The starting design is a 79-residue minibinder whose three helices sit against GspG, the major pseudopilin of the type II secretion system in Pseudomonadota. All structures and binding effects described here are computed, and would take experiments to confirm.

Target sequence: VLPSQDRAMVEKARADVALLEQALDNYRLENLAYPRTDDGLQALLKPPASLARPERYRPGGYIRRLPDDPWGNPYQYAFPGRNGRFDVYSFGADGAAGGEGDGADIGNWH

Starting binder sequence: MKSKKEQRIELLEDLQIYQDLKERYESEEFEEKIEREAAKSSDPEERERITQYYRNIKKRQLVINKELIKQTKEKLKAL

This is the structural model for those sequences.
């Protein structure tokens, strides 16, 4: 039996996605590229090894901490994304790649 | 409003990004990165988890980049 989603959890996930999107845009403004998928959202906390000019990286990072989604799982990140410049999203309540299920992914494409 | 010239420039830049990332995920350098990341742990179960994490990234990104390359080439032909 999978946990159900409720409206408050969906709203939290949407707010977290928006916060991460803003942090990613600030990262790009200062480092001139989005993090690669394999750098992950950790690039918002510490400079990734792939960064050519790590001295440009903002001291203290681009977000104070990485939120977990409302179901306790990490948010997912891809660049390039399937849905735009990058994808940031939650798998939802079922905790798996959601595709079309009732735990539909909640991402920056909404 | 973007001109056809501006649209072409943007599509060519996008195409270069997608091709570069596809080459990266196909490269020996990326395989070496997986090994380096897994080596950060002495626990065999954690090493396997890290390896699978990056292999899943490679699989997903190769699919995405191949599709974006195709779509971008089609848009360039349509200009």

The binder covers two neighboring patches. At one, its Arg24, Tyr25, Phe30, Lys33, Tyr54 and Ile57 surround target Asp38, with Arg24 also lying close to target Arg36. At the other, binder Ile17 and Leu21 rest on target Phe79, while binder Tyr18, Ile64, Asn65 and Leu68 gather around Pro80 in a target loop. Binder Gln61 links the patches by hydrogen bonding to target Thr37 and the Pro80 backbone. Each mutant is built on, and compared with, the best design so far, called the template.

Introduced into the starting binder, R60H is a predicted setback for binding. Arg60, on helix 3, hydrogen bonds to target Tyr89. Histidine has a shorter reach, but the mutant cannot be placed reliably on the target, so the cause is uncertain.

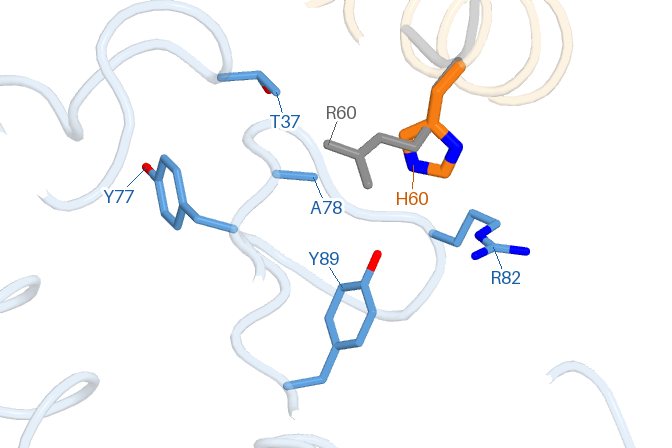
R60H overlaid on the template's pose near target Thr37, Arg82 and Tyr89, with the old side chain gray, the new one orange and target residues blue. Each close-up shows one of several predicted models, with close polar atoms joined by dashes; the text counts only contacts that most of the models share.

For K33Y, the model indicates greatly impaired binding. Lys33, on helix 2, forms a salt bridge with target Asp38 and a hydrogen bond to its backbone. No dependable pose emerges with tyrosine, plausibly because a neutral ring cannot replace that charge pairing.

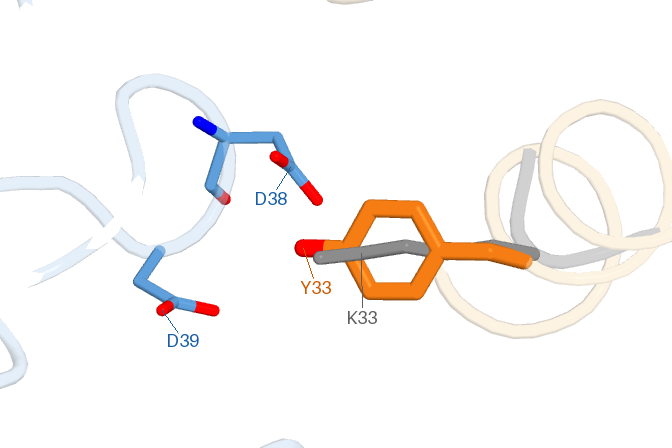
K33Y overlaid on the template's pose beside target Asp38 and Asp39.

The Y25F mutant's predicted affinity falls sharply. Tyr25, on helix 1, lies against target Asp38 and hydrogen bonds to it. Phenylalanine keeps the ring and lacks only the hydroxyl, so although the mutant's placement is unresolved, the result suggests that this hydrogen bond matters a great deal.

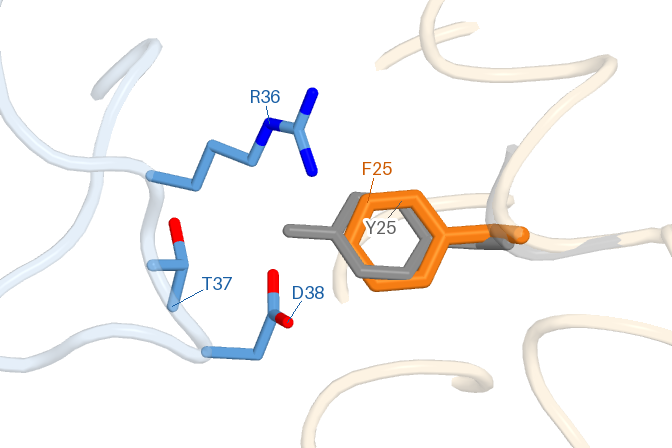
Y25F overlaid on the template's pose near target Arg36, Thr37 and Asp38.

I17L/L68E is computed to be strongly unfavorable. In the template, Ile17 touches target Phe79 and Leu68 touches target Pro80. One substitution reshapes a nonpolar contact and the other brings a charge to one. With no trustworthy pose, either or both could be responsible.

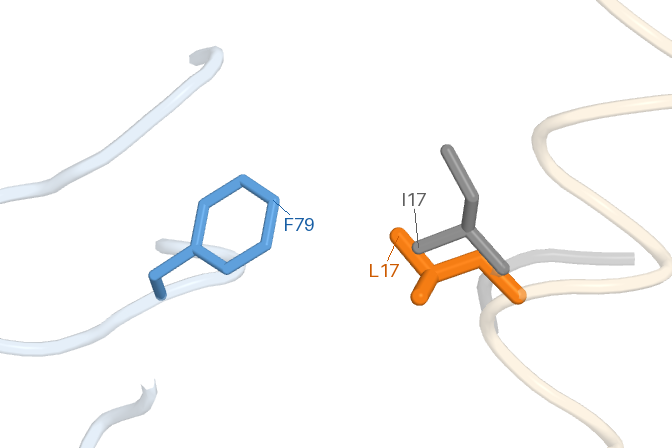
I17L overlaid on the template's pose beside target Phe79.

Introduced together, Y25H/R60K are a major setback for predicted binding. Both shorten a hydrogen-bonding side chain: Tyr25 reaches target Asp38, and Arg60 reaches target Tyr89. The replacements can still donate hydrogen bonds but may fall short of these partners, and there is no reliable complex in which to check.

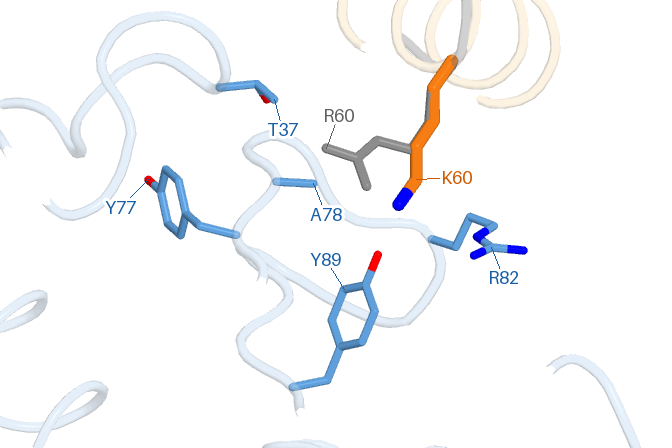
R60K overlaid on the template's pose near target Thr37, Arg82 and Tyr89.

Modelling R24H/K77A gives greatly improved binding. Arg24, on helix 1, forms a salt bridge with target Asp38 but holds its positive charge near target Arg36. His24 still rests against Arg36 and hydrogen bonds to Asp38, so a mostly neutral ring may keep useful contacts with less repulsion, even though binder Lys33 now lies near Arg36. Position 77, on helix 3, has no lasting target contact before or after, but its share cannot be separated. Both substitutions enter the template.

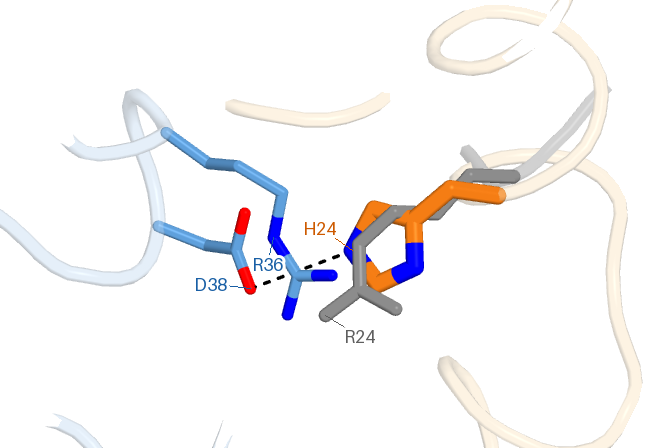
R24H beside target Arg36 and Asp38.

The expected affinity of Y25I/K33L drops steeply. In the new template, Tyr25 hydrogen bonds to the side chain and backbone of target Asp38, while Lys33 pairs with target Asp38 and Asp39. The mutant finds no convincing pose, probably because hydrocarbon side chains offer these acids no polar partners.

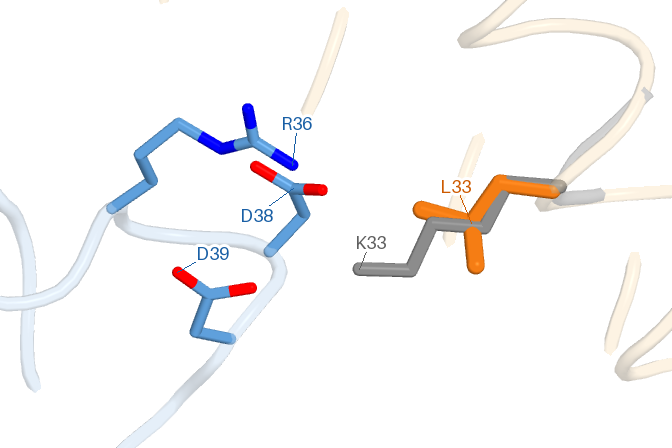
K33L overlaid on the template's pose near target Arg36, Asp38 and Asp39.

L68I is highly unfavorable in the prediction. Leu68, on helix 3, touches target Pro80 and Gly84, whereas Ile68 reaches only Pro80. Isoleucine branches closer to the backbone and may fit this loop less well, although the visible change is modest for so large an effect.

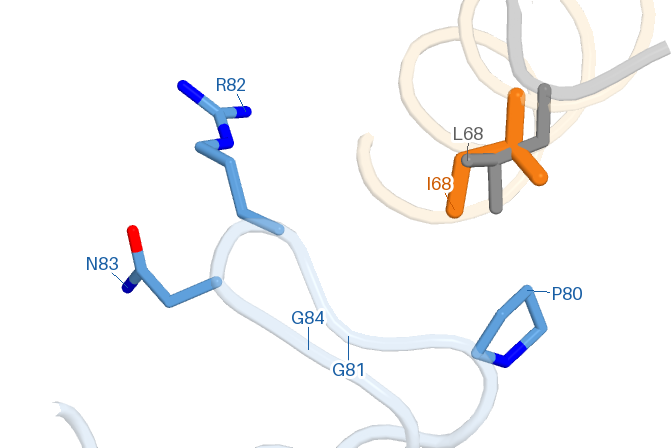
L68I beside the target loop from Pro80 to Gly84.

Placed in this template, I57V sets predicted binding back. Ile57, on helix 3, sits against target Thr37 and Asp38, and valine keeps both neighbors. The contacts alone do not explain the loss, though a side chain one carbon smaller may fill the space less snugly.

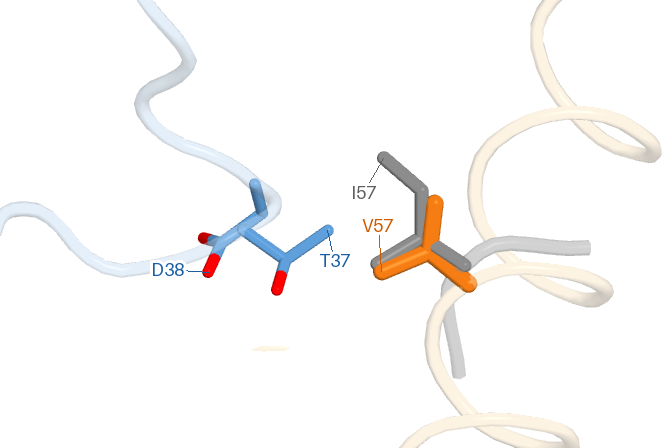
I57V against target Thr37 and Asp38.

The calculation for Y18A/Q61D shows impaired binding. Ala18 gives up the contact that Tyr18 makes with target Pro80. Asp61 retains the hydrogen bond to target Thr37 and touches Pro80, but loses glutamine's bond to the Pro80 backbone, as expected of a carboxylate with no hydrogen to donate. Binder Tyr25 also loses its hold on target Asp38. New contacts, from binder His24 to Asp38 and binder Arg60 to the Pro80 backbone, apparently do not compensate.

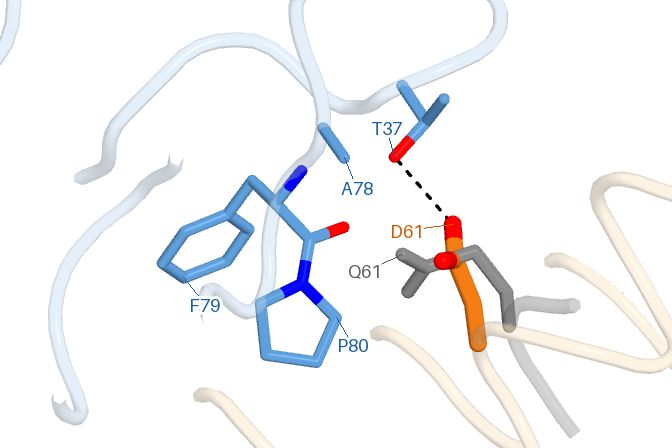
Q61D among target Thr37, Ala78, Phe79 and Pro80.

The R60D mutant's predicted affinity increases. Arg60 has no stable target contact in the current template, and Asp60 only grazes target Arg82. Elsewhere, binder Asp14 gains a salt bridge with target Arg85, while binder Asn65 and Leu68 ease away from target Pro80 and Gly84, respectively. Exchanging a positive charge for a negative one may suit this arginine-bearing loop even without a direct bridge from position 60. This mutant becomes the template.

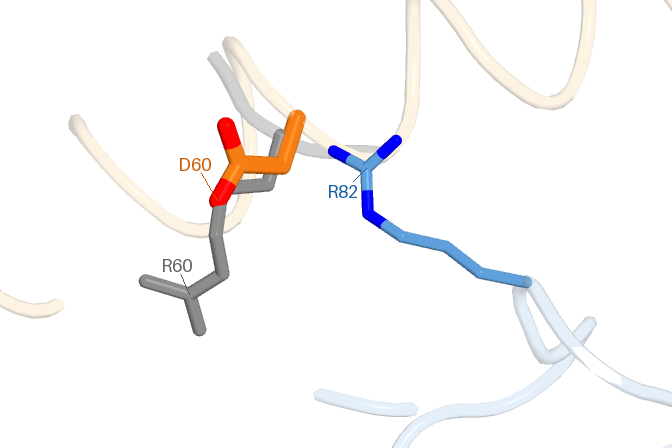
R60D near target Arg82.

Y25N is predicted to be very unfavorable. Tyr25 both lies against target Asp38 and hydrogen bonds to it, whereas Asn25 makes no persistent contact. Binder Asp14 also loses its bridge to target Arg85, though binder Leu68 regains target Gly84. Polarity alone seems insufficient without tyrosine's reach.

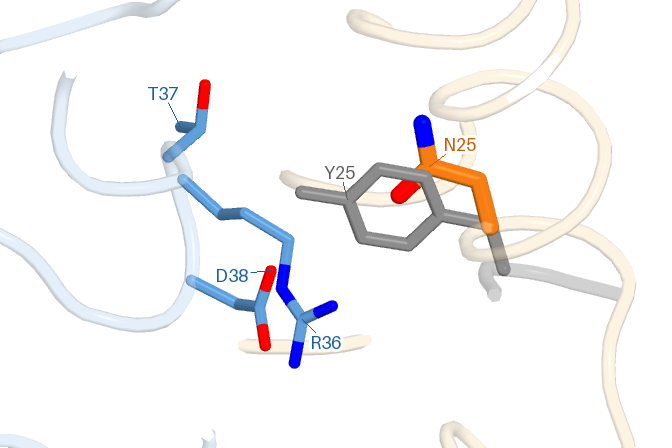
Y25N near target Arg36, Thr37 and Asp38.

Introducing I17F/I64W is a large setback for modelled binding. Phe17 stays on target Phe79, and Trp64 keeps isoleucine's contacts with target Pro80 and Arg82 while adding a hydrogen bond to the Gly81 backbone. However, the binder loses the Asp14 bridge to target Arg85, the Leu21 contact with Phe79 and the Gln61 bond to the Pro80 backbone. The bulkier rings may make room for themselves at their neighbors' expense.

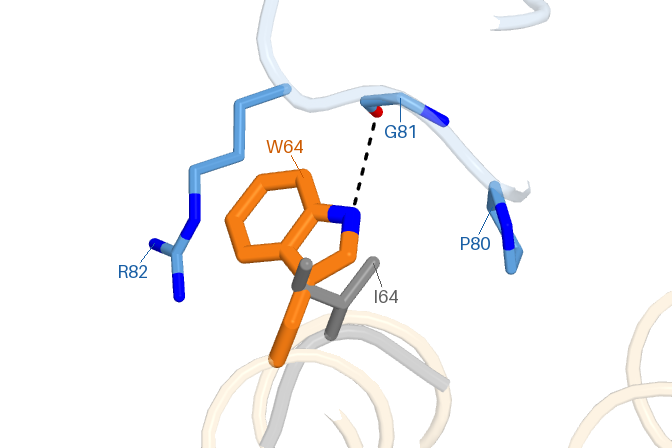
I64W beside target Pro80, Gly81 and Arg82.

For D14E/L68E, the model reports severely impaired binding. The first substitution lengthens the acid that pairs with target Arg85, and the second puts a charge where leucine meets target Pro80. The mutant has no credible pose. L68E has now appeared in two poor pairs, which casts suspicion on it without isolating its effect.

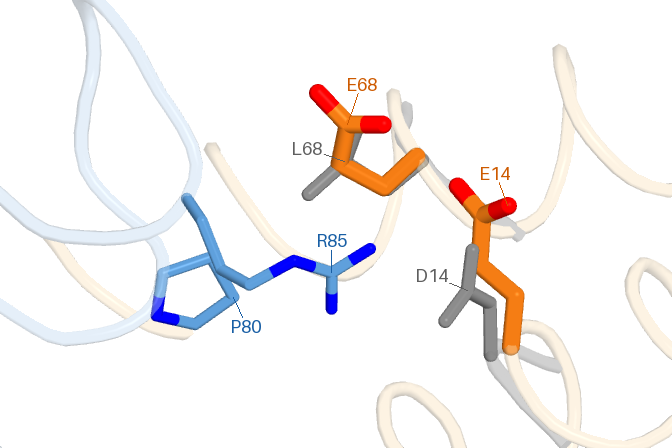
D14E/L68E overlaid on the template's pose near target Pro80 and Arg85.

Computed affinity decreases greatly with I57M/N65K. Ile57 nestles against target Thr37 and Asp38, while Asn65 only brushes target Pro80. Methionine is more flexible than isoleucine, and lysine adds positive charge near an already basic loop. Either could hurt, but the mutant's placement is too uncertain to tell.

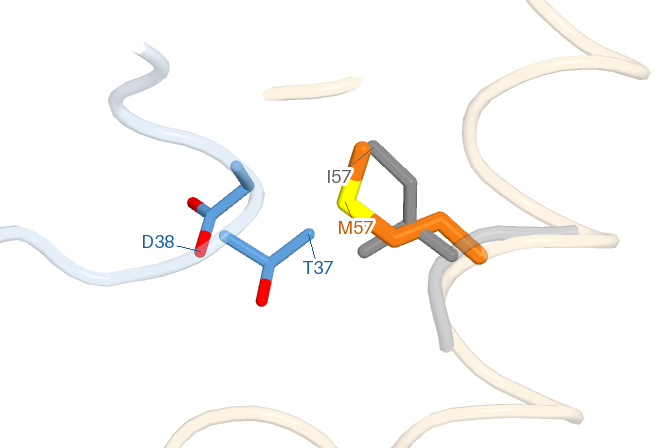
I57M overlaid on the template's pose beside target Thr37 and Asp38.

L21D/E74A is favorable for predicted binding. Leu21, on helix 1, touches target Arg36, Phe79 and Pro80, and Asp21 keeps only Pro80. Binder His24 loses a hydrogen bond it has to Arg36 in the template, but binder Lys33 no longer sits close to that like charge. Better electrostatics may outweigh the lost packing. Position 74, on helix 3, makes no sustained target contact in either form, and neither substitution is tested alone. Both are carried into the template.

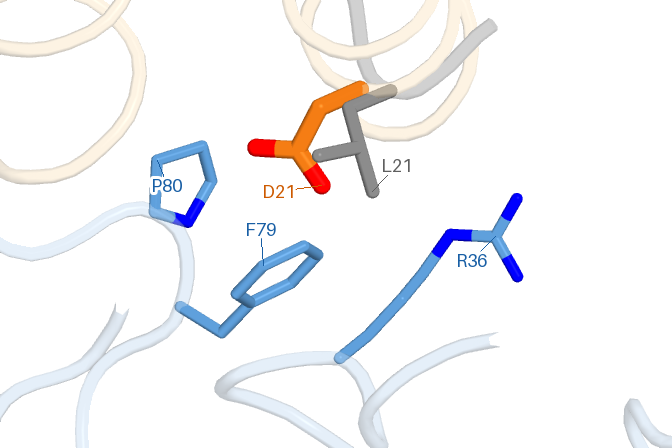
L21D near target Arg36, Phe79 and Pro80.

Added to this binder, I57M/I64A is an expected setback for binding. Met57 preserves the contacts with target Thr37 and Asp38, but Ala64 no longer reaches target Arg82 as Ile64 does. Binder Lys33 settles against Asp38 and loses its salt bridge to target Asp39. Binder Tyr18 and Leu68 gain contact with target Gly84, seemingly too little to offset these losses.

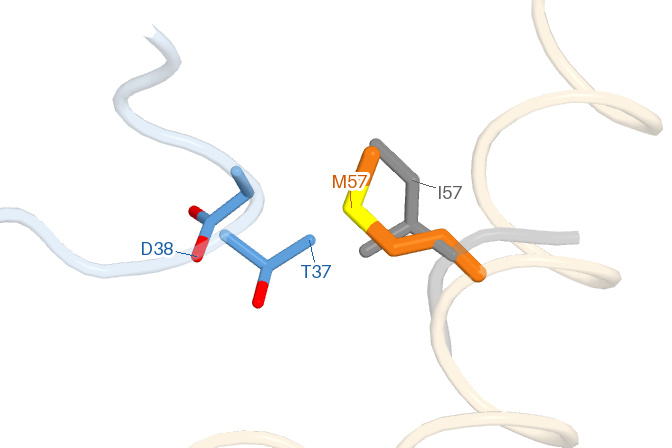
I57M against target Thr37 and Asp38.

The prediction for I17L/K33E is much weaker binding. Leucine alters the branching of the side chain on target Phe79, and glutamate reverses the charge that pairs with target Asp38 and Asp39. No reliable pose results, and this mutant alone cannot apportion the loss.

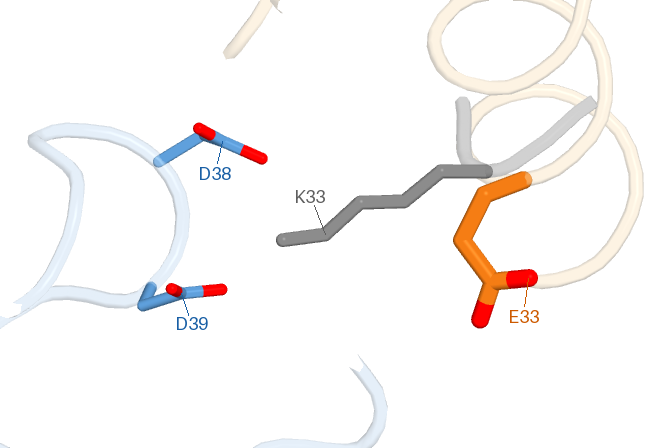
K33E, from I17L/K33E, overlaid on the template's pose near target Asp38 and Asp39.

With K33E alone, predicted affinity also falls steeply, so the charge reversal is sufficient without I17L. The pose is again unresolved, but replacing Lys33 with an acid would be expected to turn its salt bridges with target Asp38 and Asp39 into repulsion.

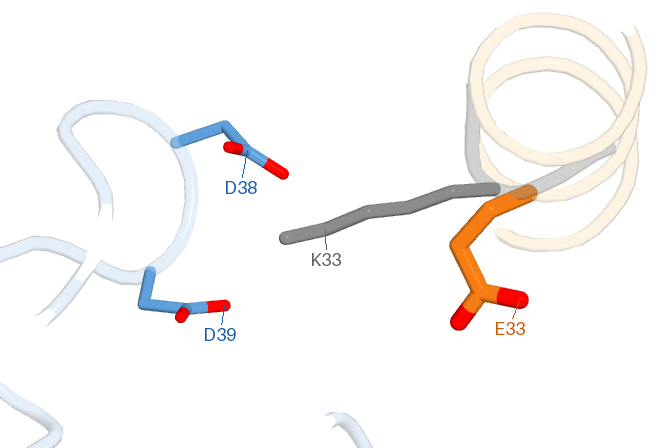
K33E overlaid on the template's pose near target Asp38 and Asp39.

The best design overall is L21D/R24H/R60D/E74A/K77A. It is predicted to bind far better than the starting design, and its interface is modelled with confidence.

Final binder sequence: MKSKKEQRIELLEDLQIYQDDKEHYESEEFEEKIEREAAKSSDPEERERITQYYRNIKKDQLVINKELIKQTKAKLAAL

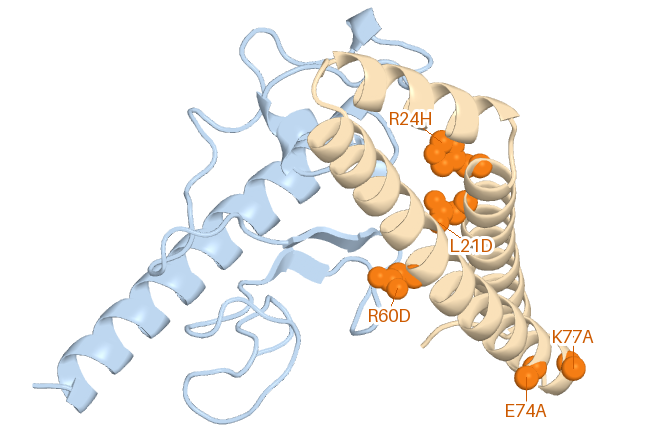
The whole final complex, with the target pale blue, the binder pale orange and the side chains that differ from the start as orange spheres.

Against GspG, the predictions favor a binder that surrounds target Asp38 with polar partners. On the binder, that means tyrosine at 25 for its reach and hydroxyl, lysine at 33 to pair with target Asp38 and Asp39, and histidine at 24, with Phe30, Tyr54 and Ile57 closing in around them. Binder Gln61 supplies an amide that ties target Thr37 to the Pro80 backbone. Along target Phe79, Pro80 and Arg82, the favored surface consists of binder Ile17, Tyr18, Ile64 and Leu68, largely nonpolar side chains whose exact shape appears to matter.

The predictions also favor less positive charge facing target Arg36, Arg82 and Arg85. Binder Asp14 and Asp60 fit this pattern, as do Asp21 and His24, though the last two are supported only by paired substitutions. The changes to avoid are removing the hydroxyl of binder Tyr25, neutralizing or reversing Lys33, trimming Ile57 and reshaping Leu68. Paired substitutions also argue, less directly, against a charge at binder position 68 and a much larger or smaller side chain at 64.